Nanobody variants against ribosomal protein L23a

Target, ribosomal protein L23a: MKKIEDNNTLVFIVDVKANKHQIKQAVKKLYDIDVAKVNTLIRPDGEKKAYVCLAPDYDALDVANKIGII

Starting nanobody, with each chain numbered sequentially: QWQLVESGGGLVQAGGSLRLSCTASGRIDDDILMGWYRQTAGNEREWVAYIFGTFLMIYADSVKGRFTISRDNAKNTVYLQMNSLKPEDTAVYYCAAYDPRRNRGFPASDAYSWGQGTPVTVSS

Backbone model:
């Protein structure tokens, strides 16, 4: 349920081998948006999540609605 | 336009597993968004999962932790590994392809290509 975090951030599941640059470029290409930063976290079960913070002129909720993930 | 063919559907008992495949007639590069939808009788198609490139995946809450989408571009194939299946997962599963460079994205428009669907039945 947390495809969107507070603080203008989208949350994705990513391949553990994906680095922050690849994730940033993929999200920019897929949604045609500017990304301010990417943080990643590997959970204890081995799942890697990417926290993609959008630039201030983009709203994560609006983007998520456009792409149909909420 | 890609022609997509799904396979791997069938009858399975609850708690079981199935692996769906979707093979495209043309080359699928990393810039093509691939996804799975499902549809039960009398309802609209429901999004299940997307994969962009080989590494960026998004899942519907109803399947998160049970389903895994993956992609093998050398074989022009997208997979959906379905584990811990429930009767509620019974549906016709459709593969979809979308080129975000040419269209606005999945949420605003239909995919460029849909497969014909592969039925999955999960018995209790």
């Amino acid at each position: 349920m947390k495809k969107i975090e507070d603080n203008n951030t989208l949350v994705f599941i990513v391949d553990v081998k994906a680095n922050k640059h690849q994730i940033k470029q993929a999200v920019k290409k897929l949604y045609d948006i500017d990304v301010a930063k990417v943080n990643t976290l590997i959970r204890p079960d081995g799942e890697k999540k990417a926290y993609v913070c959008l630039a201030p002129d983009y709203d994560a909720l609006d983007v998520a609605n456009k792409i149909g993930i909420i | 336009q890609w022609q997509l063919v799904e396979s791997g559907g069938g009858l399975v008992q609850a708690g079981g597993s199935l692996r769906l495949s979707c093979t495209a007639s043309g080359r699928i590069d990393d810039d093509i968004l691939m996804g799975w939808y499902r549809q039960t009788a009398g309802n609209e198609r429901e999004w299940v999962a997307y994969i962009f490139g080989t590494f960026l995946m998004i899942y519907a809450d109803s399947v998160k932790g049970r389903f895994t989408i993956s992609r093998d571009n050398a074989k022009n194939t997208v997979y959906l590994q379905m584990n811990s299946l429930k009767p509620e997962d019974t549906a016709v599963y459709y593969c979809a392809a979308y080129d975000p460079r040419r269209n606005r994205g999945f949420p605003a428009s239909d995919a460029y290509s849909w497969g014909q669907g592969t039925p999955v039945t999960v018995s209790s």

Nothing was measured at the bench; all structures and effects on binding are model predictions.

The first variant carried M57W in the binder's CDR2. M57 lay against target I13 and V14 and shared a backbone hydrogen bond with I13. Compared with the starting design, which served as the reference, M57W produced looser predicted binding. The variant could not be placed reliably on the target. The rigid indole may have been too bulky to fit beside the target strand.

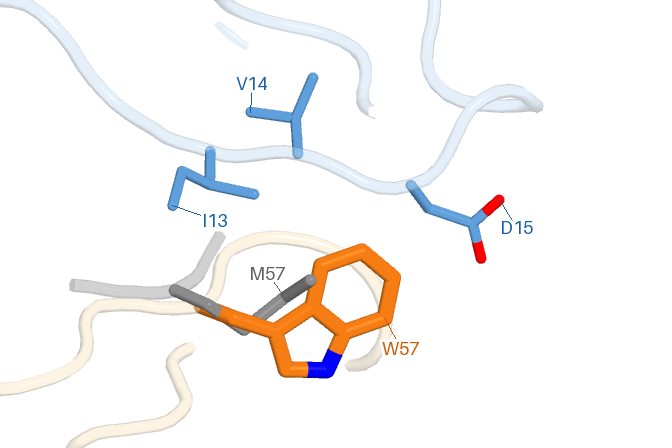
M57W near target I13, V14 and D15, with the old side chain gray, the new one orange and target residues blue. The close-ups each come from a single predicted structure, whose polar contacts are dashed; the description keeps to bonds found in a majority of the models.

A108Y changed a CDR3 alanine that had no consistent contact with the target. In the model it rendered the binder neither more nor less potent. The tyrosine found no lasting partner either, so its extra surface probably went unused.

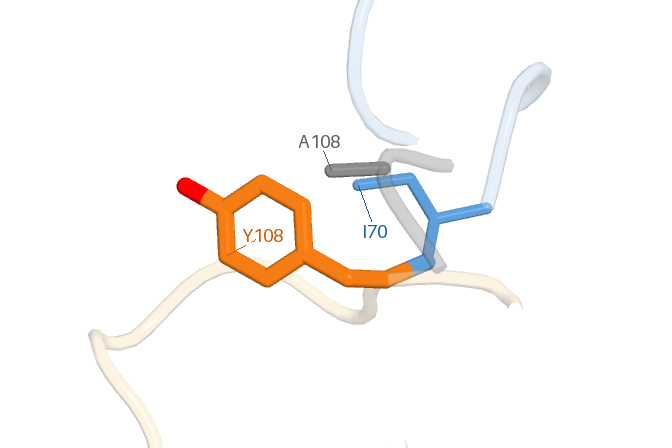
A108Y, shown with target I70.

R102D reversed the charge of another CDR3 residue with no stable hold on the target. The computed verdict was inconsequential. The aspartate also stayed out of the interface, which suggested that charge mattered little here.

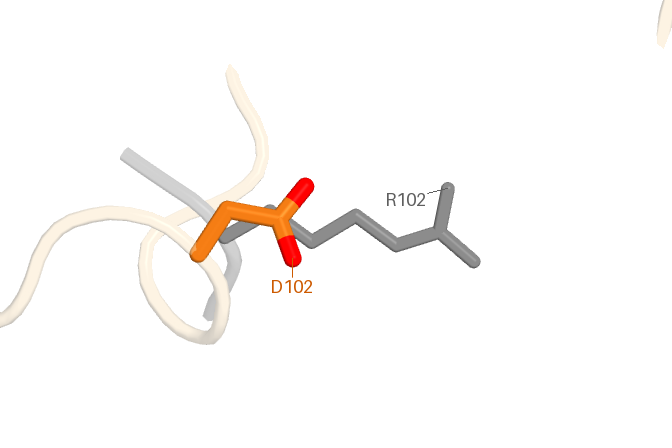
R102D, with no target residue near enough to be drawn.

F55L replaced a CDR2 phenylalanine that touched target D15, A18, Q22, I23 and A26 and formed a backbone hydrogen bond with D15. With F55L included, the binder was expected to track the reference closely. Leucine kept the hydrogen bond and the contacts with A18 and Q22, while binder Y50 and F106 picked up target I69 and I67, respectively. A smaller hydrophobic side chain apparently sufficed, perhaps helped by those gains. The reference kept F55.

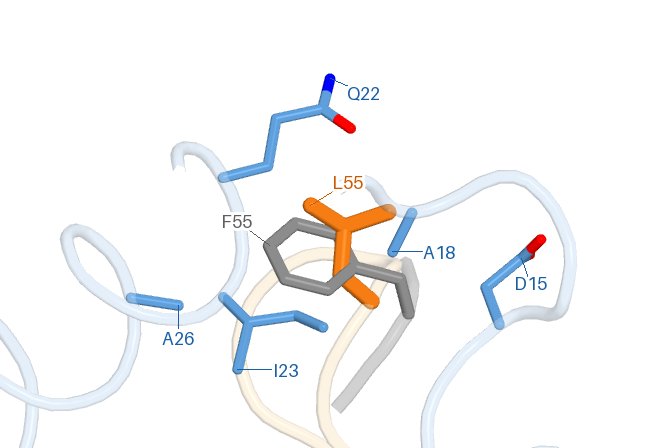
F55L beside target D15, A18, Q22, I23 and A26.

L33Y enlarged a CDR1 leucine that rested on target L30. Relative to the reference, it produced looser modelled binding. No dependable bound arrangement emerged. A longer side chain with a polar tip may have fitted poorly against this nonpolar part of the target helix.

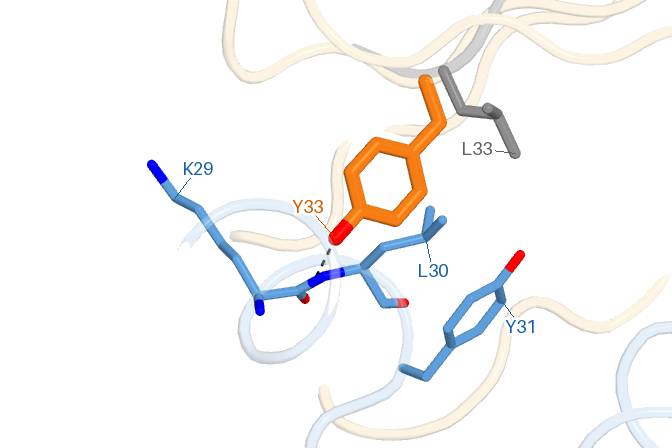
L33Y beside target K29, L30 and Y31.

Y50F removed the hydroxyl from a CDR2 tyrosine that only grazed target I67. The substitution was predicted to render the binder more potent, and this variant became the reference. F50 sat against target I69, and binder framework residue W47 now touched target I70 and hydrogen-bonded to its backbone. A plain ring probably suited these isoleucines better, since burying a hydroxyl without a partner is costly.

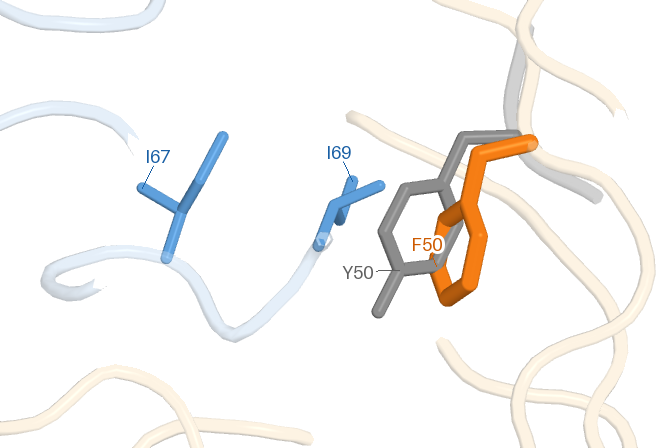
Y50F with target I67 and I69.

P100I replaced a CDR3 proline that leaned on target L30. The predicted effect was inconsequential, and P100 stayed. Isoleucine reached target K29 as well as L30, but binder W47 lost its hydrogen bond to target I70, and binder I58 lost contact with target I69. The gain and the losses may have cancelled.

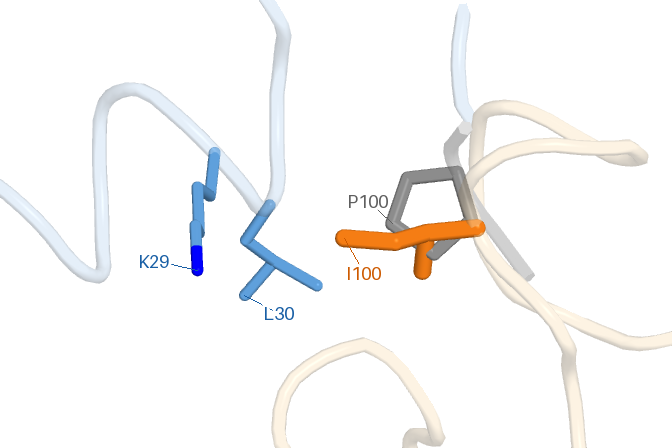
P100I with target K29 and L30.

F55N put a small amide in place of the ring that spanned target D15 and A18 in a loop and Q22, I23 and A26 in a helix. With F55N present, the binder was expected to underperform the reference by a wide margin. The model gave no trustworthy placement. Since leucine had been tolerated, the likely problem was the loss of hydrophobic surface rather than of the ring as such.

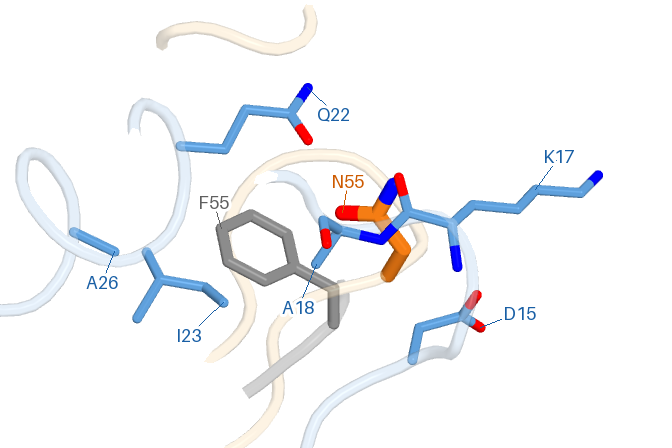
F55N among target D15, A18, Q22, I23 and A26.

G53M added a side chain at a CDR2 glycine that had no persistent target contact. It produced tighter predicted binding than the reference and was carried forward with Y50F. The methionine lay against target A26 and K29, although binder W47 let go of target I70. Its flexible chain plausibly covered the alanine methyl and the aliphatic stem of the lysine, outweighing that loss.

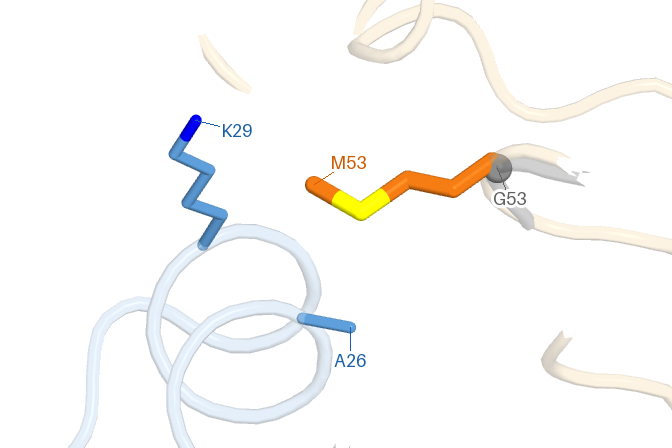
G53M with target A26 and K29.

M57R introduced a charge at the methionine that, in this reference, touched target V14 and was backbone-bonded to target I13. In the model it rendered the binder far less potent. Arginine kept the hydrogen bond and touched I13 but no longer V14. Binder K64 also ceased to sit near the like charge of target K49, which did not rescue the variant. A charged group was probably a poor match for this nonpolar stretch of strand.

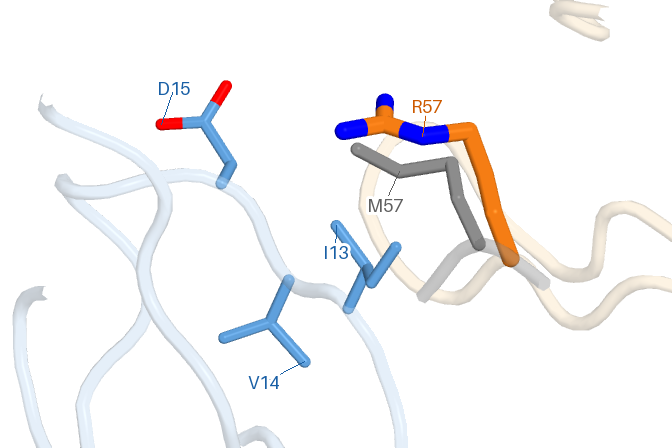
M57R near target I13, V14 and D15.

F52K replaced the CDR2 ring that covered target A26, K29 and L30. The computed verdict was strongly detrimental. The complex was too uncertain for new contacts to be read. Lysine presumably gave up broad hydrophobic cover of the helix while bringing a positive charge toward target K29.

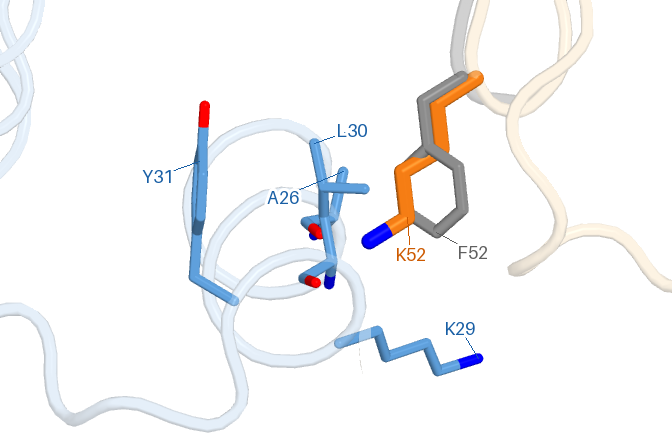
F52K, laid onto the earlier design's pose, with target A26, K29, L30 and Y31.

F55H exchanged the phenyl ring lying on target A18, Q22, I23 and A26 for an imidazole. As long as it carried F55H, the binder was predicted to fall far short of the reference. No convincing bound pose was found. Histidine is aromatic but polar, so the result agreed with the leucine and asparagine variants in pointing to hydrophobicity as the requirement.

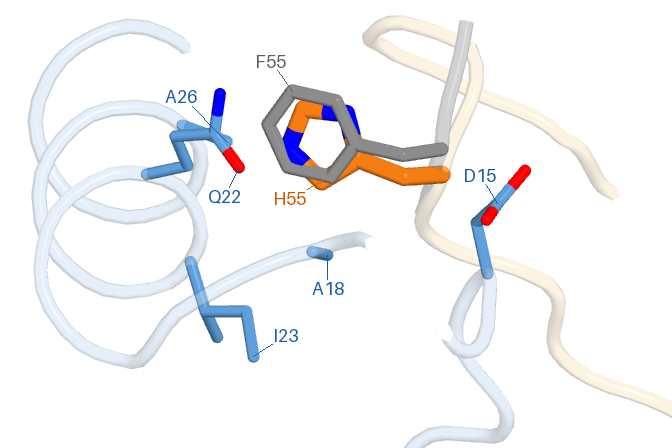
F55H beside target D15, A18, Q22, I23 and A26.

I58Q placed an amide at a CDR2 isoleucine that touched target F12. Compared with the reference, it produced much tighter predicted binding, and it joined Y50F and G53M in the new reference. Glutamine kept the F12 contact and added a hydrogen bond to the backbone of target V11, while binder F50 gained contact with target L30. Its methylenes probably preserved the packing while its tip satisfied a polar backbone group on the target strand.

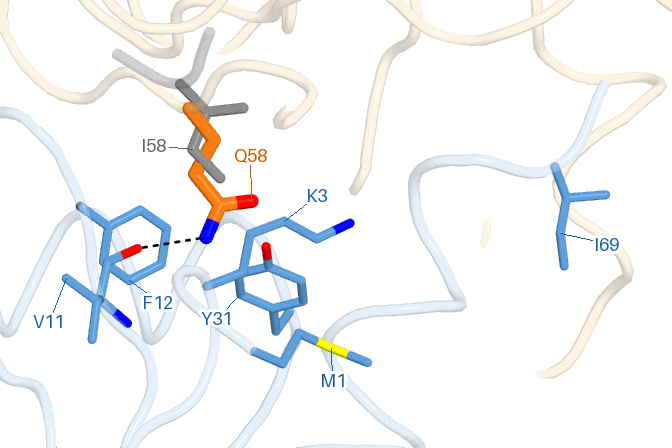
I58Q with target V11, F12 and nearby residues including K3 and I69.

F50I substituted a branched aliphatic side chain for the ring that now touched target F12, L30 and I67. It rendered the modelled binder less potent. Isoleucine contacted only target I69. Hydrophobicity alone seemed insufficient here, and the reach of the ring was likely needed to bridge these separate parts of the target.

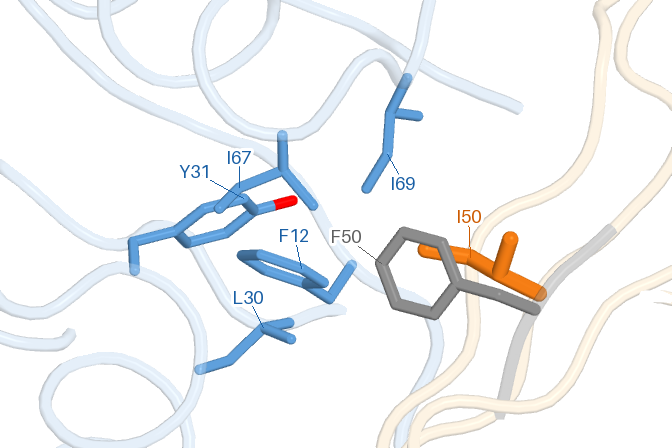
F50I among target F12, L30, Y31, I67 and I69.

S109D added a negative charge at a CDR3 serine that merely brushed target I70. The predicted verdict was inconsequential, and the substitution was not kept. Aspartate remained just as marginal, probably too peripheral to matter. A new contact between binder K64 and target M1 brought no evident benefit.

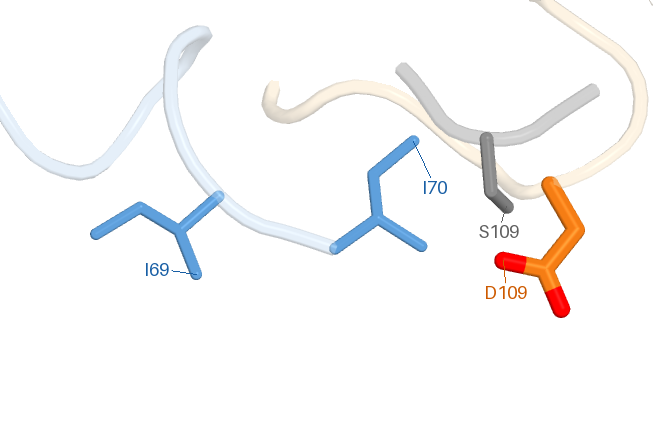
S109D near target I69 and I70.

M57Q swapped the methionine on target I13 and V14 for a polar side chain of similar length. With M57Q included, the binder was expected to trail the reference badly. The backbone hydrogen bond and the contact with I13 survived, but V14 was lost, as with arginine. Binder D61 gained a hydrogen bond to the backbone of target M1 and binder K64 reached target I13, without making up the difference. Nonpolar contact with V14 appeared to be an important part of methionine's contribution.

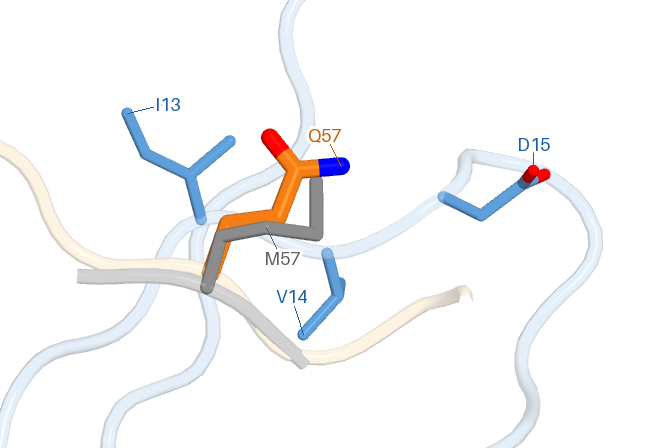
M57Q near target I13, V14 and D15.

P100W put a large aromatic residue in place of the CDR3 proline on target L30. Against the reference, it produced looser computed binding. Tryptophan touched target K29 instead of L30. Isoleucine had kept L30 and been tolerated, so the indole was perhaps too large to occupy the same spot.

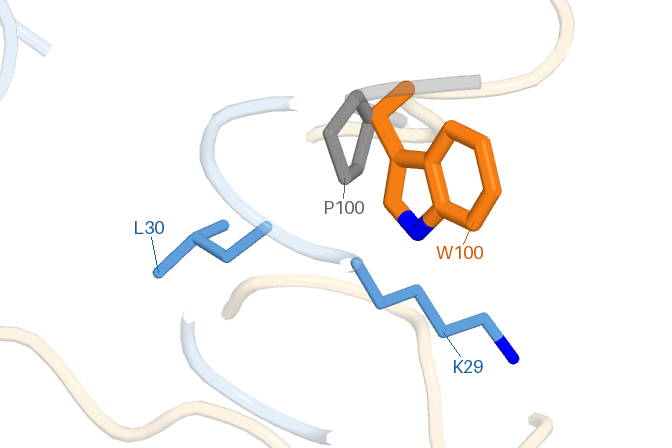
P100W with target K29 and L30.

L56T shortened a CDR2 leucine that reached target F12 on the strand and A26 and V27 on the helix. The substitution was predicted to render the binder far less potent. Threonine held only F12, and neighbouring binder F55 lost target I23. A new salt bridge between binder K64 and target E47 did not compensate. The smaller, more polar side chain probably left the space between strand and helix underfilled.

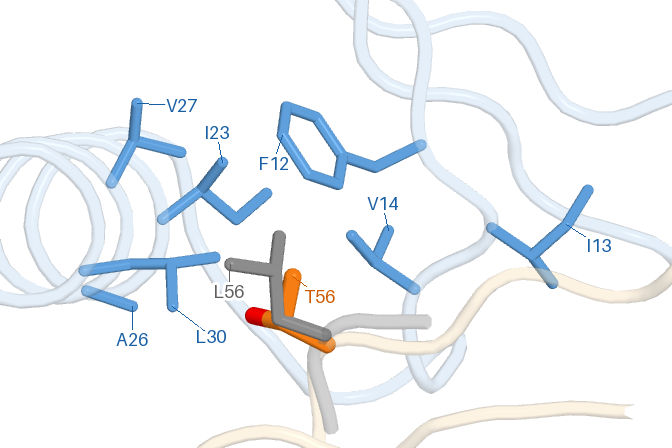
L56T among target F12, V14, I23, A26, V27 and their neighbours.

The best design overall carried Y50F, G53M and I58Q. It was predicted to bind far better than the starting nanobody, and its interface was modelled with confidence.

Final sequence: QWQLVESGGGLVQAGGSLRLSCTASGRIDDDILMGWYRQTAGNEREWVAFIFMTFLMQYADSVKGRFTISRDNAKNTVYLQMNSLKPEDTAVYYCAAYDPRRNRGFPASDAYSWGQGTPVTVSS

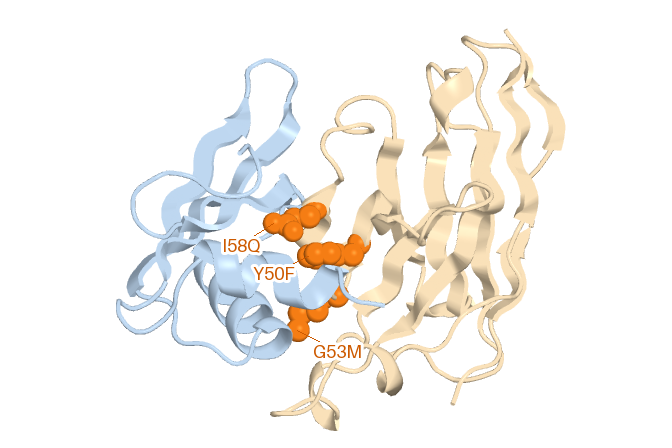
The whole final complex, with the target pale blue, the binder pale orange and the side chains changed by Y50F, G53M and I58Q as orange spheres.

Taken together, the predictions favored a binder whose CDR2 paired with the target strand from V11 to V14 and spread hydrophobic side chains over the helix from Q22 to L30. Backbone hydrogen bonds joined binder F55 to target D15 and binder M57 to target I13. Along the binder, the preferred side chains were a phenyl ring without a hydroxyl at 50, phenylalanine at 52, methionine at 53, phenylalanine or leucine at 55, leucine at 56 and a flexible, nonpolar methionine at 57. Position 58 favored glutamine, whose polar tip had a backbone partner in target V11. Around this core, binder L33 and P100 covered target L30, and binder D31 formed a salt bridge with target K29.

The predictions argued against polar or charged side chains at binder positions 52, 55, 56 and 57, against trading the ring at 50 for isoleucine, and against bulky aromatics at 33, 57 and 100. The substitutions tried at 102, 108 and 109, outside the interface or at its rim, made little predicted difference.